Client: Which surface of the target does this binder cover?

Consultant: The target comes from the dihydrolipoyllysine-residue acetyltransferase component of pyruvate dehydrogenase. The binder's two helices lie across strands and loops that combine hydrophobic side chains with several glutamates. All structures and outcomes here are computed, and none has been tested experimentally.

Client: The target sequence is GGSHHHHHHGMARLENLYFQGSSYPPHMQVLLPALSPTMTMGTVQRWEKKVGEKLSEGDLLAEIETDKATIGFEVQEEGYLAKILVPEGTRDVPLGTPLCIIVEKEADISAFADYRPTEVTDLKPQVP

The starting minibinder, 64 residues long, is PLPSMQEPFQFFLPQYWRQLRAAGVDLSDRESVRRQYREFQRRFRRVRRRLRRIRRRLAALRRQ

The two are predicted to dock like this:
């Protein structure tokens, strides 16, 4: 994606127990957790995975700089990396900020190529 | 959807830090923080394995 693009999608049901998104297939947002005891924000120094890559439990997802240490944040959700929401090099990211989108099915990755971060989990800061 | 492992990870990790501090564990240097984070990850892996078993059982029940 990147430029304004018409949106098309299919609704994918994975399991009877799953919730489905309205205009996107089932997905999970990975939020920045408290990786250090007194952490209130962090810097995404480097992504260790690229959009499209398969994620296995325990894989390094990103290197996060905290107030105490740089911590290798590992994959907690098996799946595929569908979208990076916070680019590497972004400083002062608050806890709870969505960092990326993970999908369960490889076929669903392409549904997020047209994803517009300005509409859902926008990290488009406006300096007041 | 699968129960999100992100939510339990986010909830228990700050509790882990608080428990360590209350127990007097030194978390002032980077190596101590890194070591304790790795320990949390080891413990959390057991939770993930249990969730995977539950998921498989639910999928099997759905076919019945």

Binder Q36, in helix 2, has no steady target contact. Does Q36→H help or harm binding?

Consultant: Neither, by the prediction. H36 makes no steady contact either, so the starting design remains the reference, our best so far.

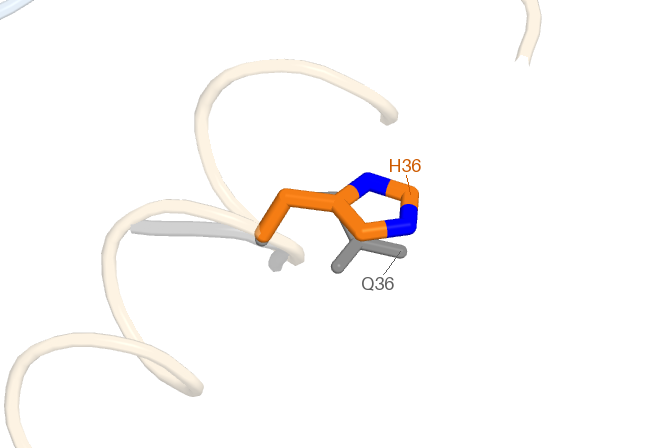
Q36→H, with no target residue near enough to draw; close-ups show the old side chain in gray, the new in orange and target residues in blue. These views use one predicted model apiece and draw its polar contacts as dashes; the description keeps to bonds found in a majority of the models.

Client: W17, in helix 1, hydrogen-bonds to the backbone of target A34 and rests against L35, S36 and P37. Would W17→R disrupt binding?

Consultant: Yes, predicted binding is severely disrupted, and the model cannot place the binder reliably. Flexible, charged arginine is probably a poor replacement for a broad ring against this loop.

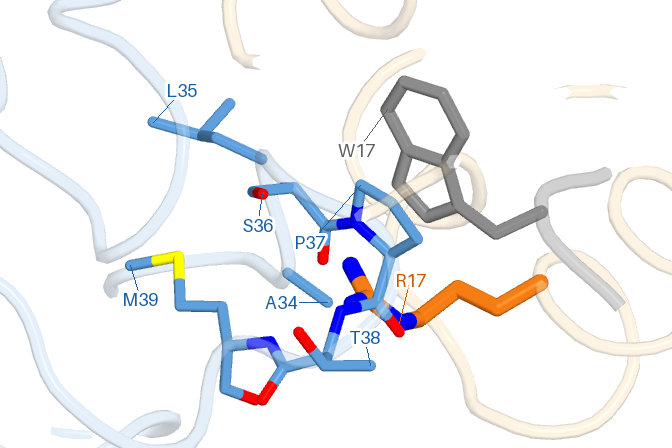
W17→R, laid onto the reference pose, with target A34 through M39.

Client: Q10, in helix 1, lies against target L31 and P33. Is Q10→M a gain or a loss?

Consultant: A predicted gain, and this design becomes the reference. M10 touches L31, L32 and P33, while binder Q6 adds a hydrogen bond to the backbone of target Q29. This greasy patch may prefer a nonpolar neighbor.

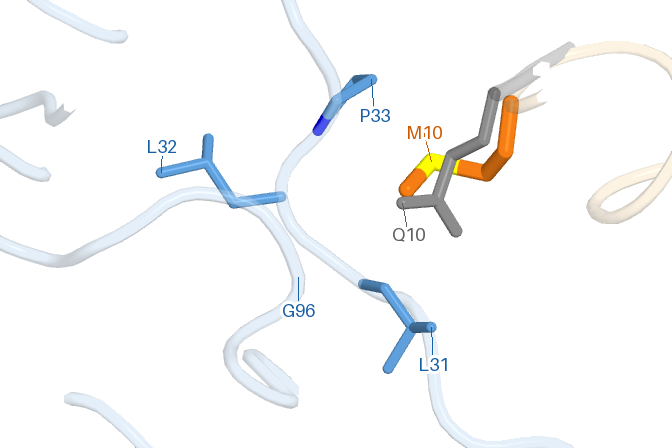
Q10→M beside target L31, L32 and P33.

Client: Q6, in helix 1, now hydrogen-bonds to the backbone of target Q29 and L31 and touches V30 and L31. How does Q6→R rank?

Consultant: Below the reference in predicted binding. R6 finds no steady contact, and binder M5 and R55 lose their bonds to target E77. Arginine may be too long and charged to settle here.

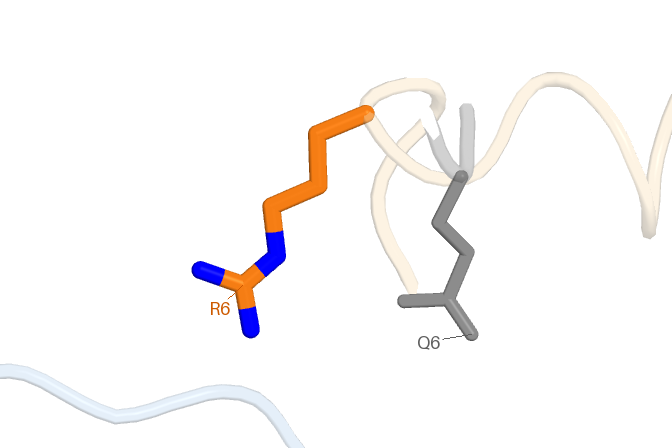
Q6→R, with the old binder laid onto the new pose and no target residue near enough to draw.

Client: Y37, in helix 2, sits on target L35 and I71. Tell me plainly whether Y37→F helps or harms.

Consultant: It harms predicted binding. F37 keeps both contacts and adds F73, and binder Q41 gains hydrogen bonds, but M5 and Q6 lose bonds to target E77 and Q29, respectively. Removing the hydroxyl may shift how the binder sits, though the contacts give no clear cause.

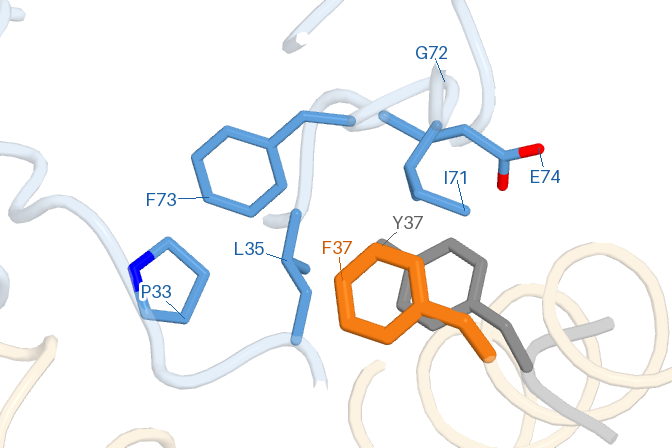
Y37→F with target L35, I71 and F73.

Client: F9, in helix 1, touches target P33, F73 and Q76. Would F9→W disrupt binding?

Consultant: Yes, badly, in the model. W9 touches and hydrogen-bonds to Q76 but leaves P33 and F73, and binder M5, Q6 and Q41 all lose hydrogen bonds. The larger ring probably fits poorly and displaces its neighbors.

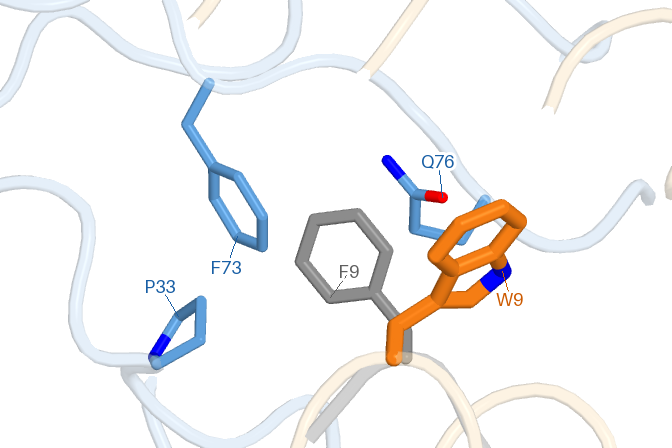
F9→W with target P33, F73 and Q76.

Client: R30, in helix 2, leans on target A69. Do you see R30→H as a gain or a loss?

Consultant: A loss, as predicted. H30 still touches A69, while binder Q6 loses its bond to the backbone of target Q29. That distant change offers little explanation.

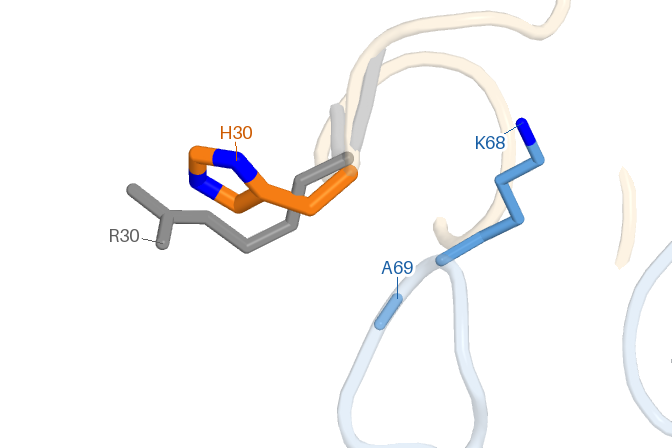
R30→H near target K68 and A69.

Client: R45, also in helix 2, forms a salt bridge with target E74. Where does R45→H rank?

Consultant: Its computed binding falls below the reference. H45 touches E57 instead, and the bridge from binder R55 to target E77 also disappears. Shorter and mostly neutral, histidine probably cannot serve this acidic patch as arginine does.

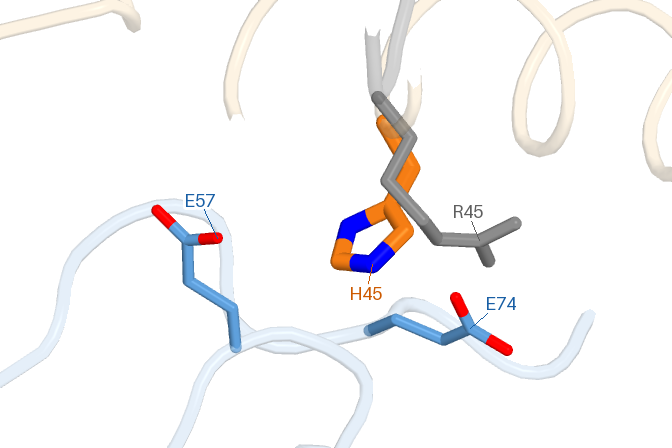
R45→H with target E57 and E74.

Client: P8, in helix 1, has no steady contact with the target. Does P8→V help or harm?

Consultant: It helps predicted binding, so V8 joins M10 in the reference. V8 has no steady contact either, but binder M5 and F44 regain contact with target Q76, while Q6 lets go of Q29 and L31. Replacing proline restores a backbone NH and may let the helix settle differently.

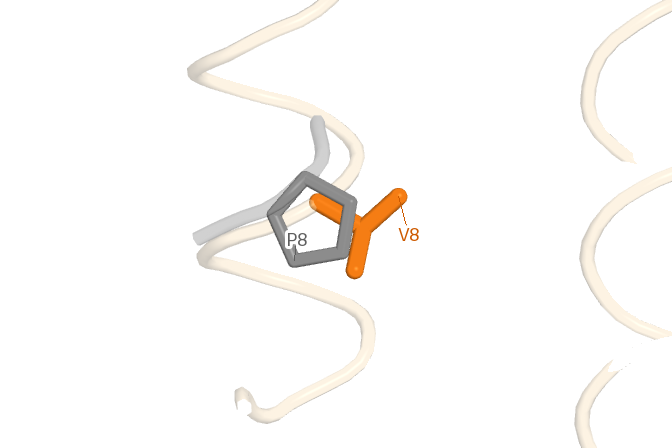
P8→V, with no target residue near enough to draw.

Client: In this reference, M10 touches target L31 and P33. Would M10→A disrupt binding?

Consultant: No, predicted binding improves, and A10 is carried forward with V8. Alanine only grazes P33, while binder Q6 gains a bond to the backbone of target E74 and contact with V75. So methionine's bulk seems unnecessary. Both substitutions here may benefit from being nonpolar and helix-friendly, with alanine leaving more room.

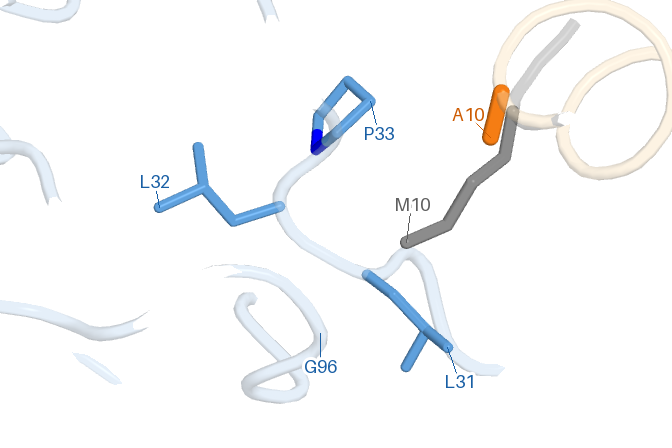
M10→A beside target L31, L32 and P33.

Client: M5, in helix 1, touches target Q76 and E77, and its backbone hydrogen-bonds to E77. Is M5→V a gain or a loss?

Consultant: The prediction shows a loss. V5 retains those contacts, but binder S4 leaves target E77, and Q6 loses its hold on E74 and V75. A branched side chain may distort the start of the helix.

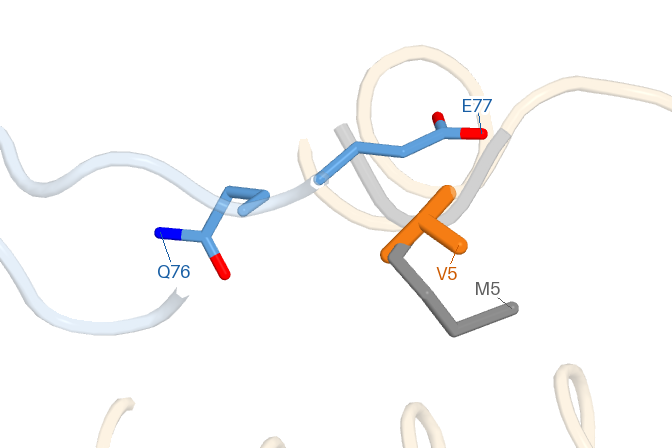
M5→V with target Q76 and E77.

Client: Q6 now touches target M28, V30, V75 and Q76, and hydrogen-bonds to the backbone of E74 and Q76. How should Q6→M be ranked?

Consultant: Level with the reference in predicted binding, so Q6 stays. M6 gives up the hydrogen bonds, keeps the other contacts and adds F73. Hydrophobic packing may offset the lost bonds. Unlike arginine, methionine is neutral and close to glutamine in size.

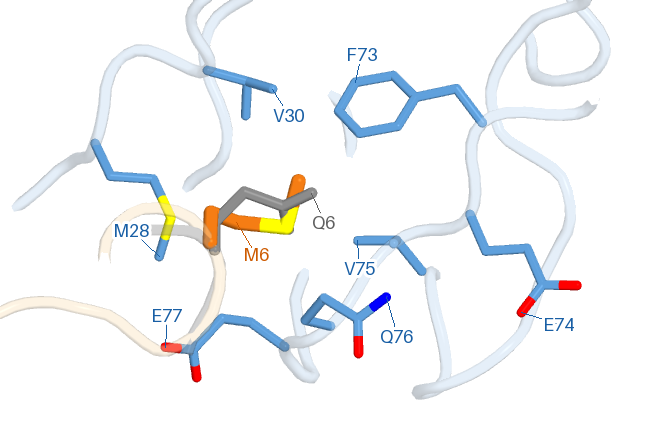
Q6→M among target M28, V30, F73, V75 and Q76.

Client: Back to R30, still against target A69. Does R30→D help or harm?

Consultant: Neither, really, in the model. D30 keeps that contact, and binder V33 also reaches A69. Reversing the charge matters little, which suggests that histidine's loss was not about positive charge.

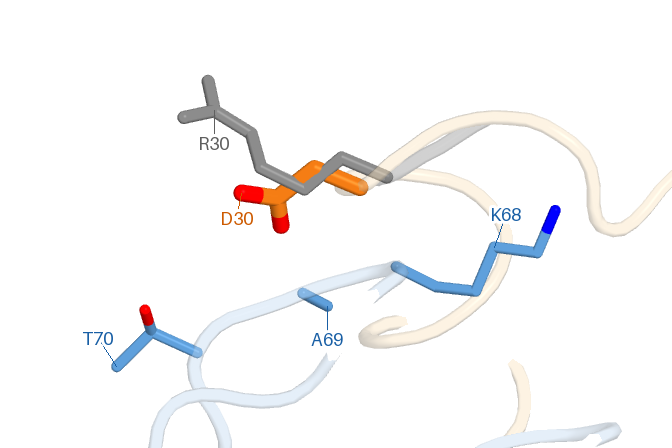
R30→D near target K68, A69 and T70.

Client: W17 still bonds to target A34 and covers L35 through P37. Would W17→M disrupt binding?

Consultant: Yes, predicted binding drops sharply. M17 touches only P37, and binder Q6 loses its bonds to the backbone of target E74 and Q76. Hydrophobicity alone seems insufficient without tryptophan's flat face and ring NH.

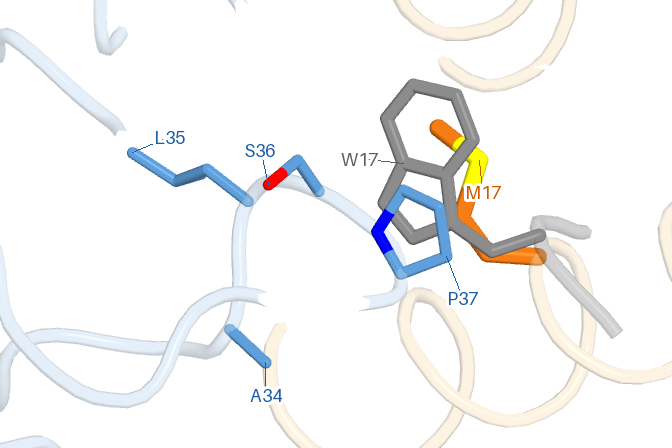
W17→M against target A34, L35, S36 and P37.

Client: And W17→G, against that same loop: a gain or a loss?

Consultant: A large predicted loss, with no dependable binding position. Glycine offers no side chain to cover the loop and may loosen the helix too. None of these replacements can supply both the ring and its hydrogen bond.

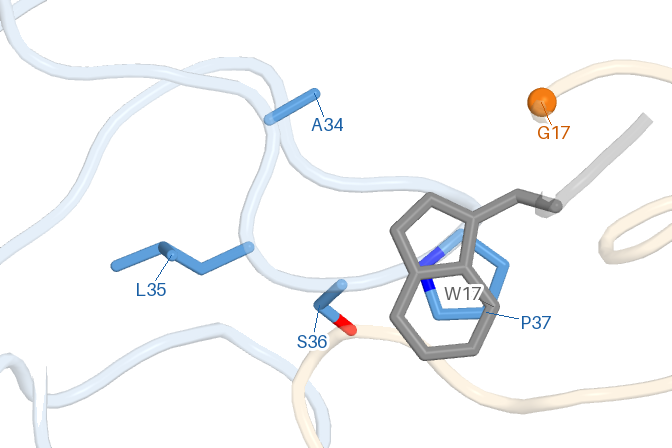
W17→G, laid onto the reference pose, with target A34, L35, S36 and P37.

Client: Where does R30→K rank, given the arginine's contact with target A69?

Consultant: Level with the reference, as computed. K30 also touches A69, and binder R52 adds contact with target E57. Arginine, lysine and aspartate all seem acceptable. Histidine's ring may fit less well, though it was tried in an earlier reference.

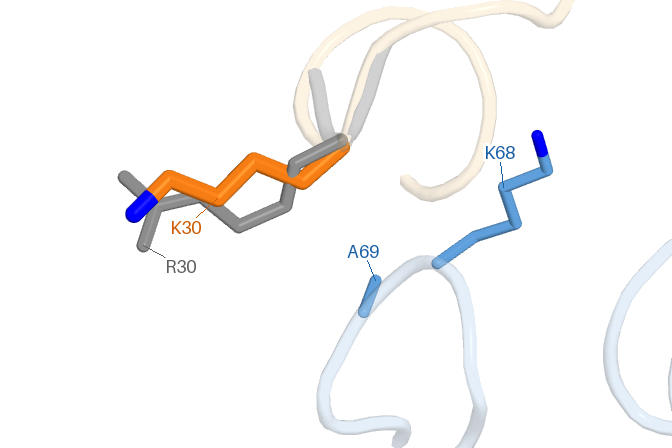
R30→K near target K68 and A69.

Client: Which design is best overall?

Consultant: The one carrying P8→V + Q10→A, reached by way of M10. Its predicted binding is far better than the start's, and its interface is modelled with confidence.

Its sequence is PLPSMQEVFAFFLPQYWRQLRAAGVDLSDRESVRRQYREFQRRFRRVRRRLRRIRRRLAALRRQ

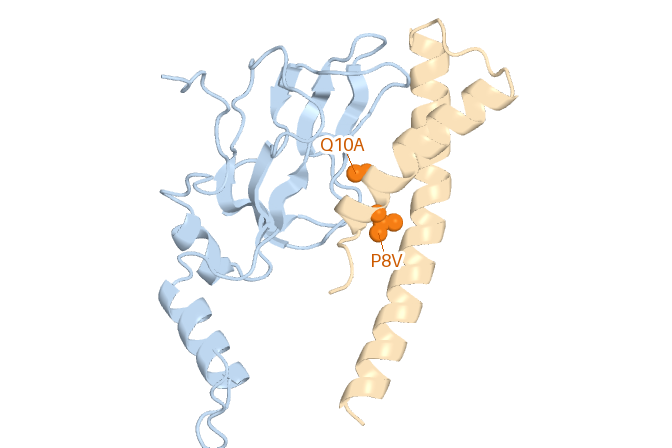
The final complex, with the target pale blue, the binder pale orange and the side chains that differ from the start as orange spheres.

Client: So what does this target want from a binder?

Consultant: The predictions favor tryptophan at binder position 17, covering target L35 through P37 and bonding to the backbone of A34. Binder L13, L27, V33 and Y37 also line that loop, with tyrosine preferred to phenylalanine at 37.

Around target Q76, they favor methionine at binder position 5, neutral glutamine or methionine at 6, and phenylalanine at 9. Valine beats proline at 8, and a small nonpolar residue does best at 10. For the acidic patch, arginine is favored at 45. In the final model, binder R48 and R52 also pair with target E57, and R52 with E77, though neither was varied. Positions 30 and 36 allow some freedom.

The predictions argue against replacing W17, enlarging F9 to tryptophan, or placing valine at 5, arginine at 6 or histidine at 30 or 45.